# Fitting a nanobody to a helical face of a HEPN domain

How does a binder grip a surface that mixes exposed charges with residues that have almost no side chain? This site, on a bacterial HEPN domain-containing protein, is mostly helical. Its glutamates need polar partners, its phenylalanines offer greasy patches, and its glycines and alanines leave shallow spaces to fill.

Target sequence: MIPLVELDKIARARLEDAETLFAAGRFDGATYVCGYAVEVALKARICRTLNWPEFPSTGVEFQAYRSFQTHELDVLLRLSGQEPRVKENHFTLWNAVANWKAESRYNVIGTAQPGNSGAMIQATEALLAVL

Starting nanobody sequence: QVQLQESGGGLVQAGGSLRLSCAASGRTERILSTGWFRQAPGKEREFVAAISWIDGRTKYVDSVKGRFTISRDNSKNTVYLEMNSLKPEDTAVYYCGAGAVLYSGLSREGKYDYWGQGTQVTVSS

Backbone model:
């Protein structure tokens, strides 16, 4: 189980990691890590919505919570209870991150370009402030 | 490497206007933002204005709001600071900084990795 306060710290740390990789010209890695900042922020929101002090982190802990064991951002957004608000009030921000998948770790090097990587990072910072 | 070149400083009377330019060259794909900072004699460098290269959002220090406008020309990798209604207290060396700076960090000097040499602005009363 991961405490809510640690989820908030991890989400911010992944965003800072993405910024650092971007500054070094490592756009594929920046985009990949940035998606995990969004995922962890959504898990923190789920905890807030459900009044959970912590989130499952191991296969055993997920056995009673299988729908929560996912990297799919759309699923996590729905489980967070924030989907209508985010898609209505922050649609452009969500669209900048919505296509991220954990499988992007296998993308051909050079797939992430500076423009789209930067746009995702900026959108993620804004999302973390409203999730 | 990124190189920044400021220009457009000079001497102007109070109430006058100047336009500063910050031209970026080199490996600019790593830049998310440009900020203007200024340093008066005997004072620490202070934030003036900044602009995001990605979404165009801007931030200003309160003392220049309504008088200064920051803008960017993407085709030339150049950021401008249009300064109107200048006051003697605006007298300083103006520096442009650039880096992978997110919106929440636009006013934070330590977030900027690259700096120009500075351009003097002197506002006489």
């Amino acid at each position: 189980m991961i405490p809510l306060v640690e989820l908030d710290k991890i989400a911010r740390a992944r965003l800072e990691d993405a910024e650092t990789l971007f500054a070094a010209g490592r756009f594929d890695g920046a985009t990949y890590v940035c998606g995990y900042a969004v995922e962890v922020a959504l898990k923190a929101r789920i905890c807030r919505t459900l009044n959970w002090p912590e989130f499952p982190s191991t296969g055993v802990e997920f056995q009673a919570y299988r729908s929560f064991q996912t990297h799919e951002l759309d699923v996590l957004l729905r489980l967070s209870g924030q989907e209508p608000r985010v898609k209505e009030n922050h649609f452009t921000l969500w669209n900048a991150v919505a296509n991220w998948k954990a499988e992007s770790r296998y993308n051909v090097i050079g797939t992430a370009q500076p423009g789209n990587s930067g746009a995702m990072i900026q959108a993620t910072e804004a999302l973390l402030a409203v999730l | 490497q990124v190189q920044l070149q400021e220009s457009g400083g000079g001497l102007v009377q109070a109430g006058g206007s100047l336009r500063l330019s910050c031209a970026a060259s080199g490996r600019t794909e790593r830049i998310l933002s440009t900020g203007w900072f200024r340093q008066a004699p005997g004072k620490e460098r202070e934030f003036v204005a900044a602009i995001s290269w990605i979404d165009g959002r801007t931030k200003y220090v309160d003392s220049v709001k309504g008088r200064f406008t920051i803008s960017r020309d993407n085709s030339k990798n150049t950021v401008y600071l249009e300064m109107n209604s200048l006051k003697p207290e605006d007298t300083a060396v103006y520096y442009c900084g650039a880096g992978a700076v997110l919106y929440s960090g636009l006013s934070r000097e330590g977030k900027y990795d690259y700096w120009g040499q500075g351009t003097q602005v002197t506002v006489s009363s």

All structures and binding outcomes here are computed, not measured. Numbering runs sequentially along each chain, without an antibody scheme. Each round makes substitutions in the nanobody's binding loops (CDR1, CDR2 and CDR3) and compares the variant with the template, the best design so far.

## CDR1 and CDR3 at the edges of the site

Round 1. What happens with I31P and L102Q together? I31 in CDR1 only grazes target F22, while L102 in CDR3 rests against target L15, E19, I121 and E125.

Result: The pair comes out far behind in the prediction, with no reliable docked arrangement. Proline may distort CDR1, or polar glutamine may suit the leucine's partly greasy seat poorly; the effects cannot be separated.

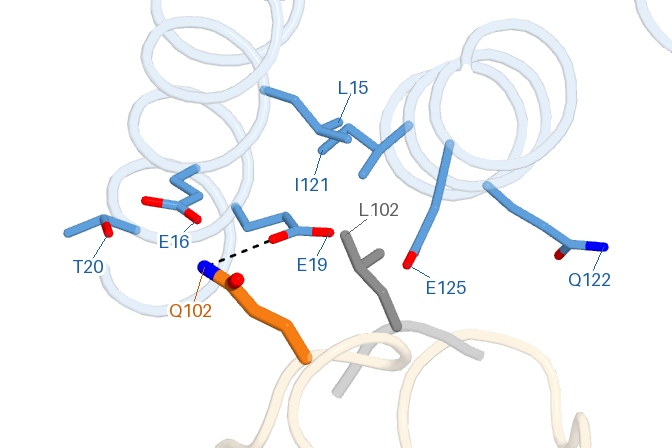
L102Q near target L15, E19, I121 and E125, with the old side chain gray, the new one orange and the target blue. Only one of the repeated predictions is pictured each time, with dashes for its possible hydrogen bonds; some don't hold up in repeat predictions, and the text doesn't count them.

Round 2. How do R30Y and V101L fare? R30 in CDR1 lies against target A24 and G25, and V101 in CDR3 brushes target E19.

Result: The prediction is about level, so the template stays. Y30 trades target A24 for F27, and L101 lightly touches E19 and Q122. The backbones of binder L32 and L102 gain hydrogen bonds to target Q122 and E19, respectively, but binder E29 leaves F27 and S52 loses its bond to Q122. Gains and losses may cancel.

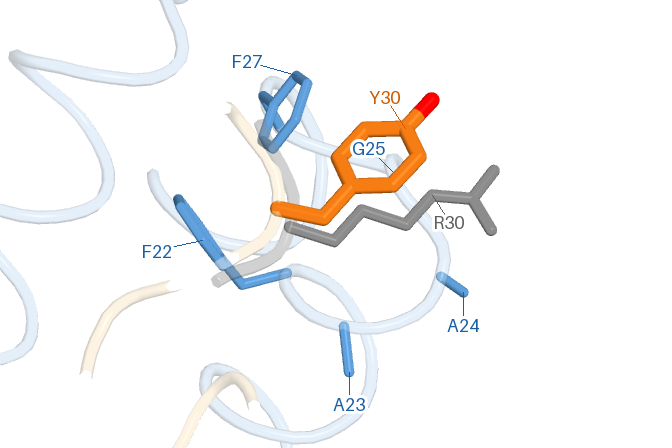
R30Y beside target A24, G25 and F27.

Round 3. What do E29R and I31M do to CDR1? E29 sits against target F27 and P114, and I31 makes glancing contact with F22.

Result: This variant falls far behind, and the prediction finds no convincing placement. Either the charge reversal or the loss of a branched side chain could be responsible.

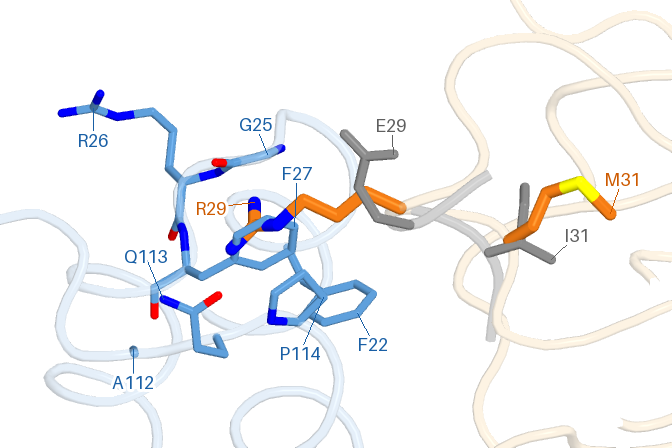
E29R and I31M overlaid on the template's pose, near target F22, F27 and P114.

Round 4. What about E29Y with D55S? E29 contacts target F27 and P114, while D55 in CDR2 just reaches Q122.

Result: Neither design leads in the prediction, and the template is kept. Y29 touches the same partners, suggesting that this contact does not require a charge. The S55 backbone bonds to target Q122, while binder S52 loses its own bond there.

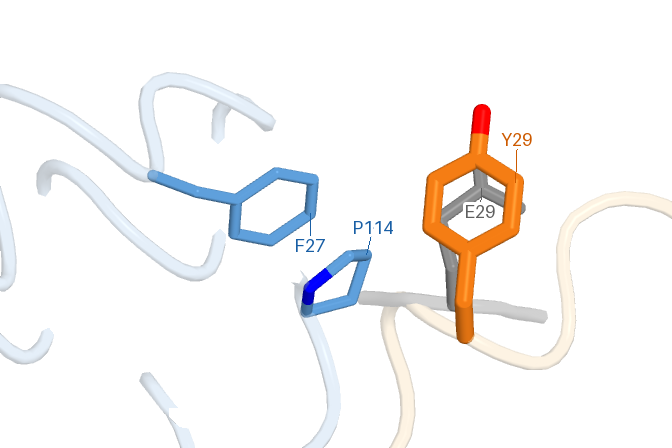
E29Y against target F27 and P114.

## CDR3 along the glutamates

Round 5. What does K111S change? In the template, K111 makes only slight contact with target E19.

Result: Serine comes out far behind, with no dependable predicted pose. The lysine's charge may attract the acidic surface even without close packing, or it may help shape CDR3.

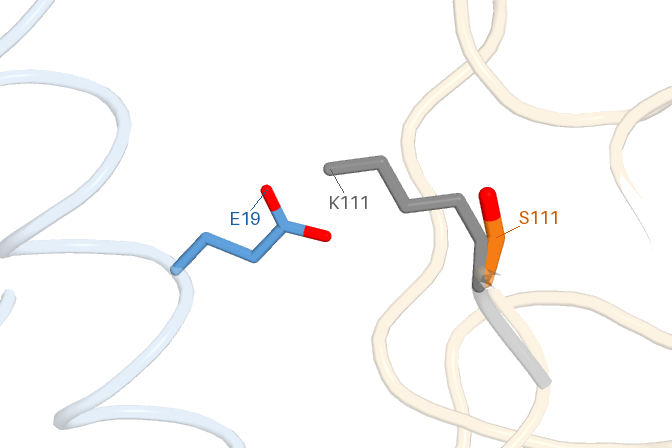
K111S overlaid on the template's pose, near target E19.

Round 6. How does L102V compare? The leucine spans target L15, E19, I121 and E125.

Result: The prediction is roughly a tie, and leucine stays. Valine keeps E19 and E125 but misses L15 and I121, and binder Y103 loses its backbone bond to E125. Reaching those hydrophobic target residues appears to be optional.

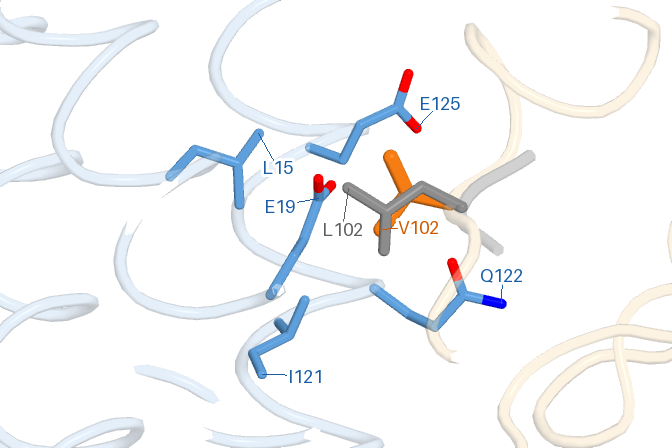
L102V among target L15, E19, I121 and E125.

Round 7. What follows from A100R? The small A100 nestles against target A23.

Result: The prediction puts arginine far behind and yields no trustworthy complex. A space that suits a methyl group probably cannot take a long, charged side chain.

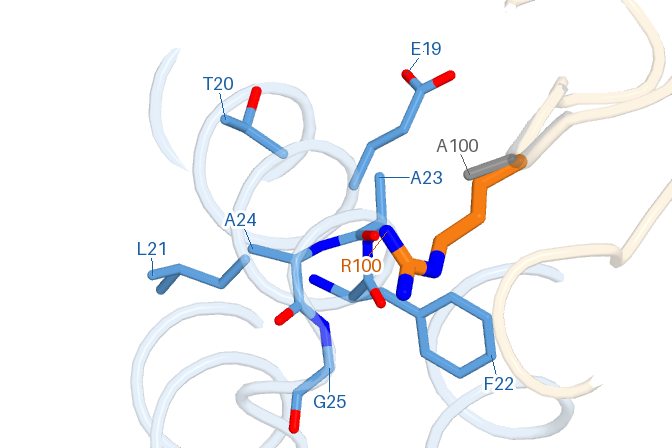
A100R overlaid on the template's pose, near target E19, F22 and A23.

Round 8. What is the effect of Y103F? Y103 hydrogen-bonds to target E125 through its backbone.

Result: Phenylalanine comes out ahead in the prediction, and Y103F joins the template. The backbone bond persists. The hydroxyl seems unnecessary, but the contacts do not explain the gain.

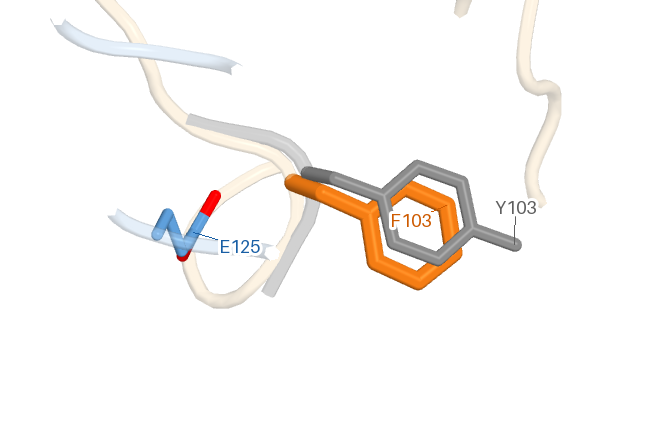
Y103F beside target E125.

## The loops around target Q122

Round 9. How do S52E and I54Y affect CDR2? S52 hydrogen-bonds to target Q122, and I54 covers G118, A119 and Q122.

Result: Together they come out ahead in the prediction, and both are carried forward. Y54 extends the coverage to target G115, while E52 leans on Q122, close to the like charge of E125. The backbones of binder L32, Y54 and D55 now bond to Q122, and L32 also packs against it, although L102 leaves target I121. A broad ring plausibly suits this flat, glycine-rich stretch, but this round cannot credit either substitution alone.

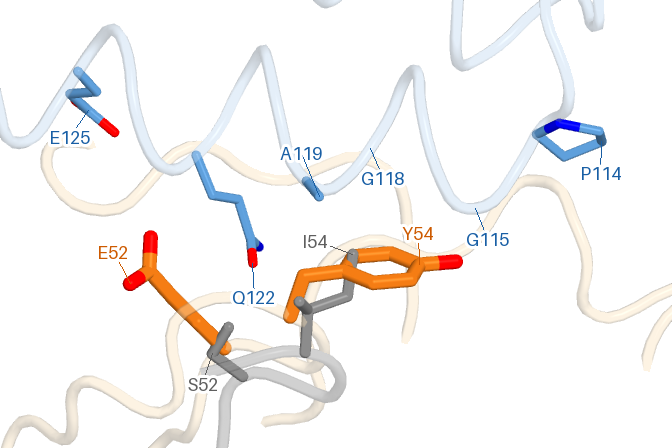
S52E and I54Y near target G115, G118, A119, Q122 and E125.

Round 10. What happens with V101A? This CDR3 valine scarcely touches target E19.

Result: Alanine lands far behind in the prediction. It makes no lasting target contact, and packing is lost between binder L32 and target Q122 and between binder L102 and target E125. Since leucine was tolerated in round 2, bulk here may brace the loops.

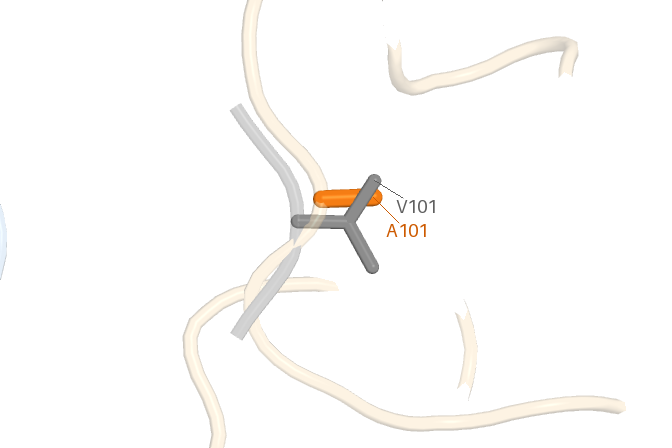
V101A, with the old binder overlaid on the new pose and no target residue close enough to draw.

Round 11. How does Y54S fare? The tyrosine lies across target G115, G118, A119 and Q122, and its backbone bonds to Q122.

Result: Far behind the template, the serine variant has no credible predicted pose. Such a short side chain probably leaves the shallow patch uncovered.

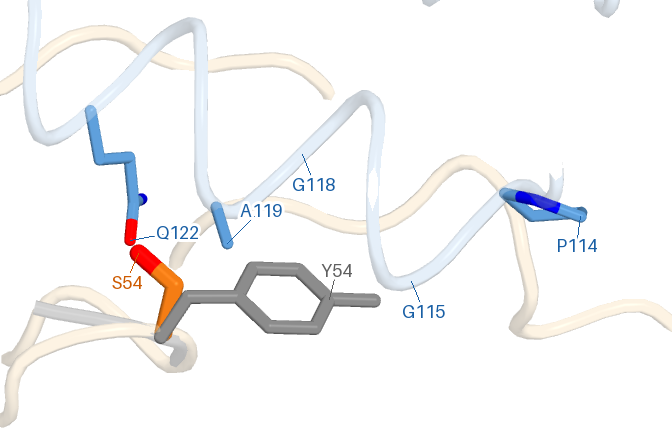
Y54S overlaid on the template's pose, near target G115, G118, A119 and Q122.

Round 12. What does D113K do? D113 in CDR3 has no consistent contact with the target.

Result: Lysine moves ahead in the prediction, so the template takes on D113K. K113 makes no consistent contact either. A more positive binder may suit the acidic site, or the loop may settle differently; the contacts cannot say.

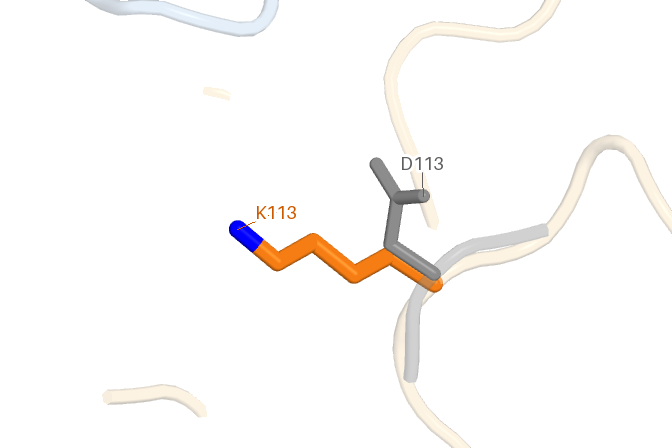
D113K, with no target residue close enough to draw.

Round 13. What comes of E52Y? E52 packs against target Q122, with its negative charge near E125.

Result: The prediction leaves tyrosine far behind. Y52 still touches Q122 and adds a hydrogen bond to E125, and binder R57 bonds to the Q122 backbone. However, binder Y54 and D55 lose their backbone bonds to Q122, and L32 no longer packs on it. The ring may displace its neighbours, costing more than removing the repulsion gains.

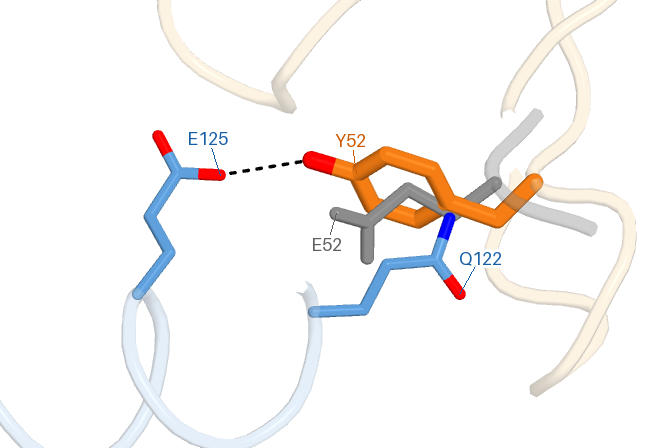
E52Y between target Q122 and E125.

Round 14. What about L32K in CDR1? L32 contacts target F22, G118 and Q122, and its backbone bonds to Q122.

Result: Lysine comes out far behind, and the prediction settles on no clear arrangement. It would likely bury a charge where leucine offers a nonpolar surface to the phenylalanine and glycine.

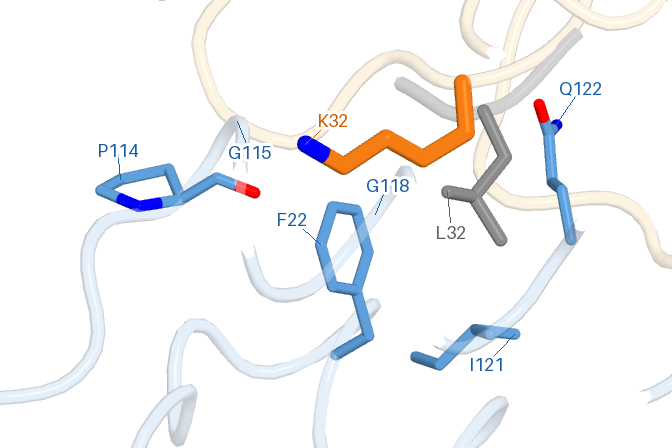
L32K overlaid on the template's pose, near target F22, G118 and Q122.

## Across the helices, from E125 to F27

Round 15. How does R57F compare? In the current template, R57 in CDR2 forms a salt bridge with target E125 and rests on A126.

Result: The variant drops far behind in the prediction. F57 has no stable target contact, and a salt bridge that the template makes between binder K111 and target E19 also disappears. Arginine probably supplies a needed countercharge where binder E52 approaches target E125.

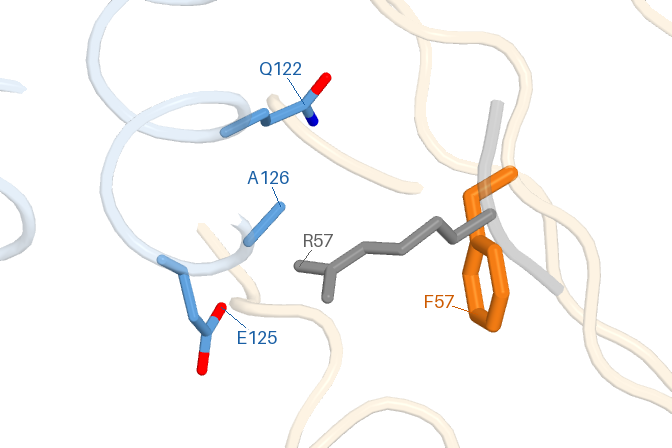
R57F near target Q122, E125 and A126.

Round 16. What is the effect of Y54Q? Y54 covers target G115, G118, A119 and Q122, with a backbone bond to Q122.

Result: Glutamine comes out behind in the prediction, though by less than serine did. It keeps the bond and most of the packing but misses G115. The trend suggests that side-chain breadth matters here.

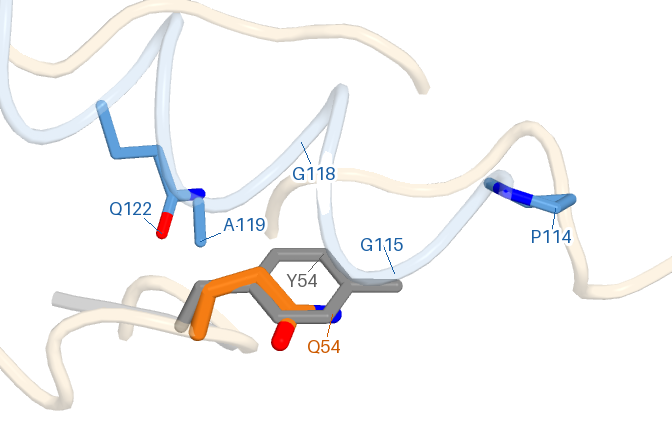
Y54Q over target G115, G118, A119 and Q122.

Round 17. What do E29D and S33N bring to CDR1? E29 lies on target F27 and P114, while S33 skims Q122.

Result: The prediction places the pair behind. Both new residues keep the old partners, yet binder L32 stops packing on Q122, and binder R57 and K111 lose their salt bridges to target E125 and E19. One or both substitutions may shift the whole nanobody.

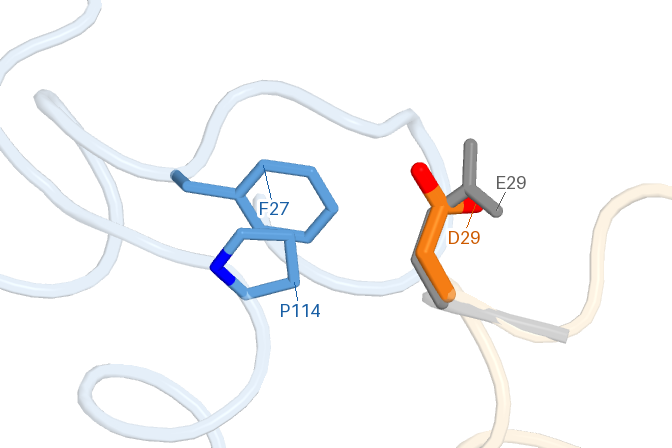
E29D against target F27 and P114.

Round 18. How do I31V and F103A fare? I31 grazes target F22, and the F103 backbone bonds to target E125.

Result: These smaller residues come out behind in the prediction, although both contacts survive. Lost bulk may loosen the loops, but neither substitution can be singled out.

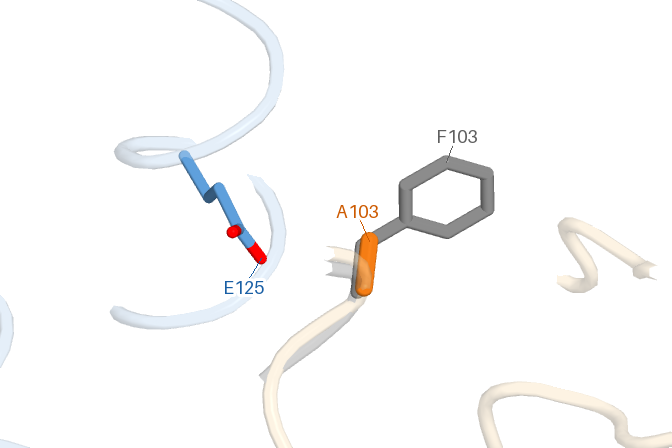
F103A beside target E125.

## What this target wants from a binder

The best design carries S52E, I54Y, Y103F and D113K. It comes out far ahead of the starting nanobody in the prediction, with a confidently modelled interface.

Final nanobody sequence: QVQLQESGGGLVQAGGSLRLSCAASGRTERILSTGWFRQAPGKEREFVAAIEWYDGRTKYVDSVKGRFTISRDNSKNTVYLEMNSLKPEDTAVYYCGAGAVLFSGLSREGKYKYWGQGTQVTVSS

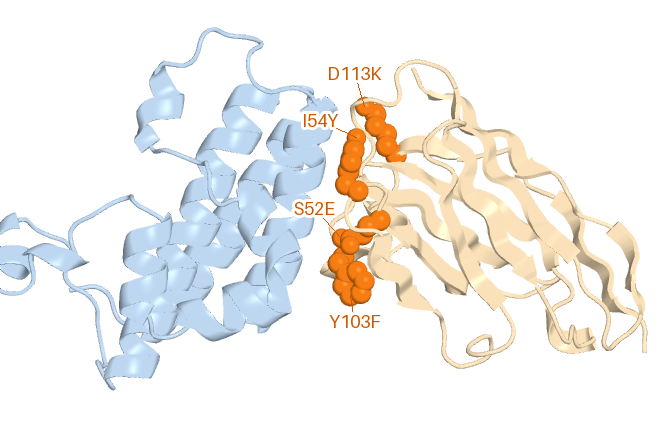
The whole final complex, with the target pale blue, the binder pale orange and side chains that differ from the start shown as orange spheres.

The predictions favor a binder that surrounds target Q122 with backbone hydrogen bonds from positions 32, 54 and 55. Beside it, they favor a broad aromatic at binder 54 over target G115, G118 and A119, and nonpolar leucine at binder 32 against target F22.

On the acidic side, they favor positive partners: binder R57 for target E125 and binder K111 for target E19, with lysine preferred to aspartate at binder 113. The backbones of binder 102 to 104 also bond to these glutamates, and the binder S104 side chain reaches target R12 and E125. Within CDR3, the preference is for a small residue at 100, aliphatic side chains larger than alanine at 101 and 102, and phenylalanine over tyrosine at 103.

In the nanobody, the predictions argue against a long side chain at 100, a charge at 32, a bulky ring at 52, shrinking 54 or 101, and removing the positive charge at 57 or 111. Residues that hardly touch the target, such as binder V101, can still matter greatly.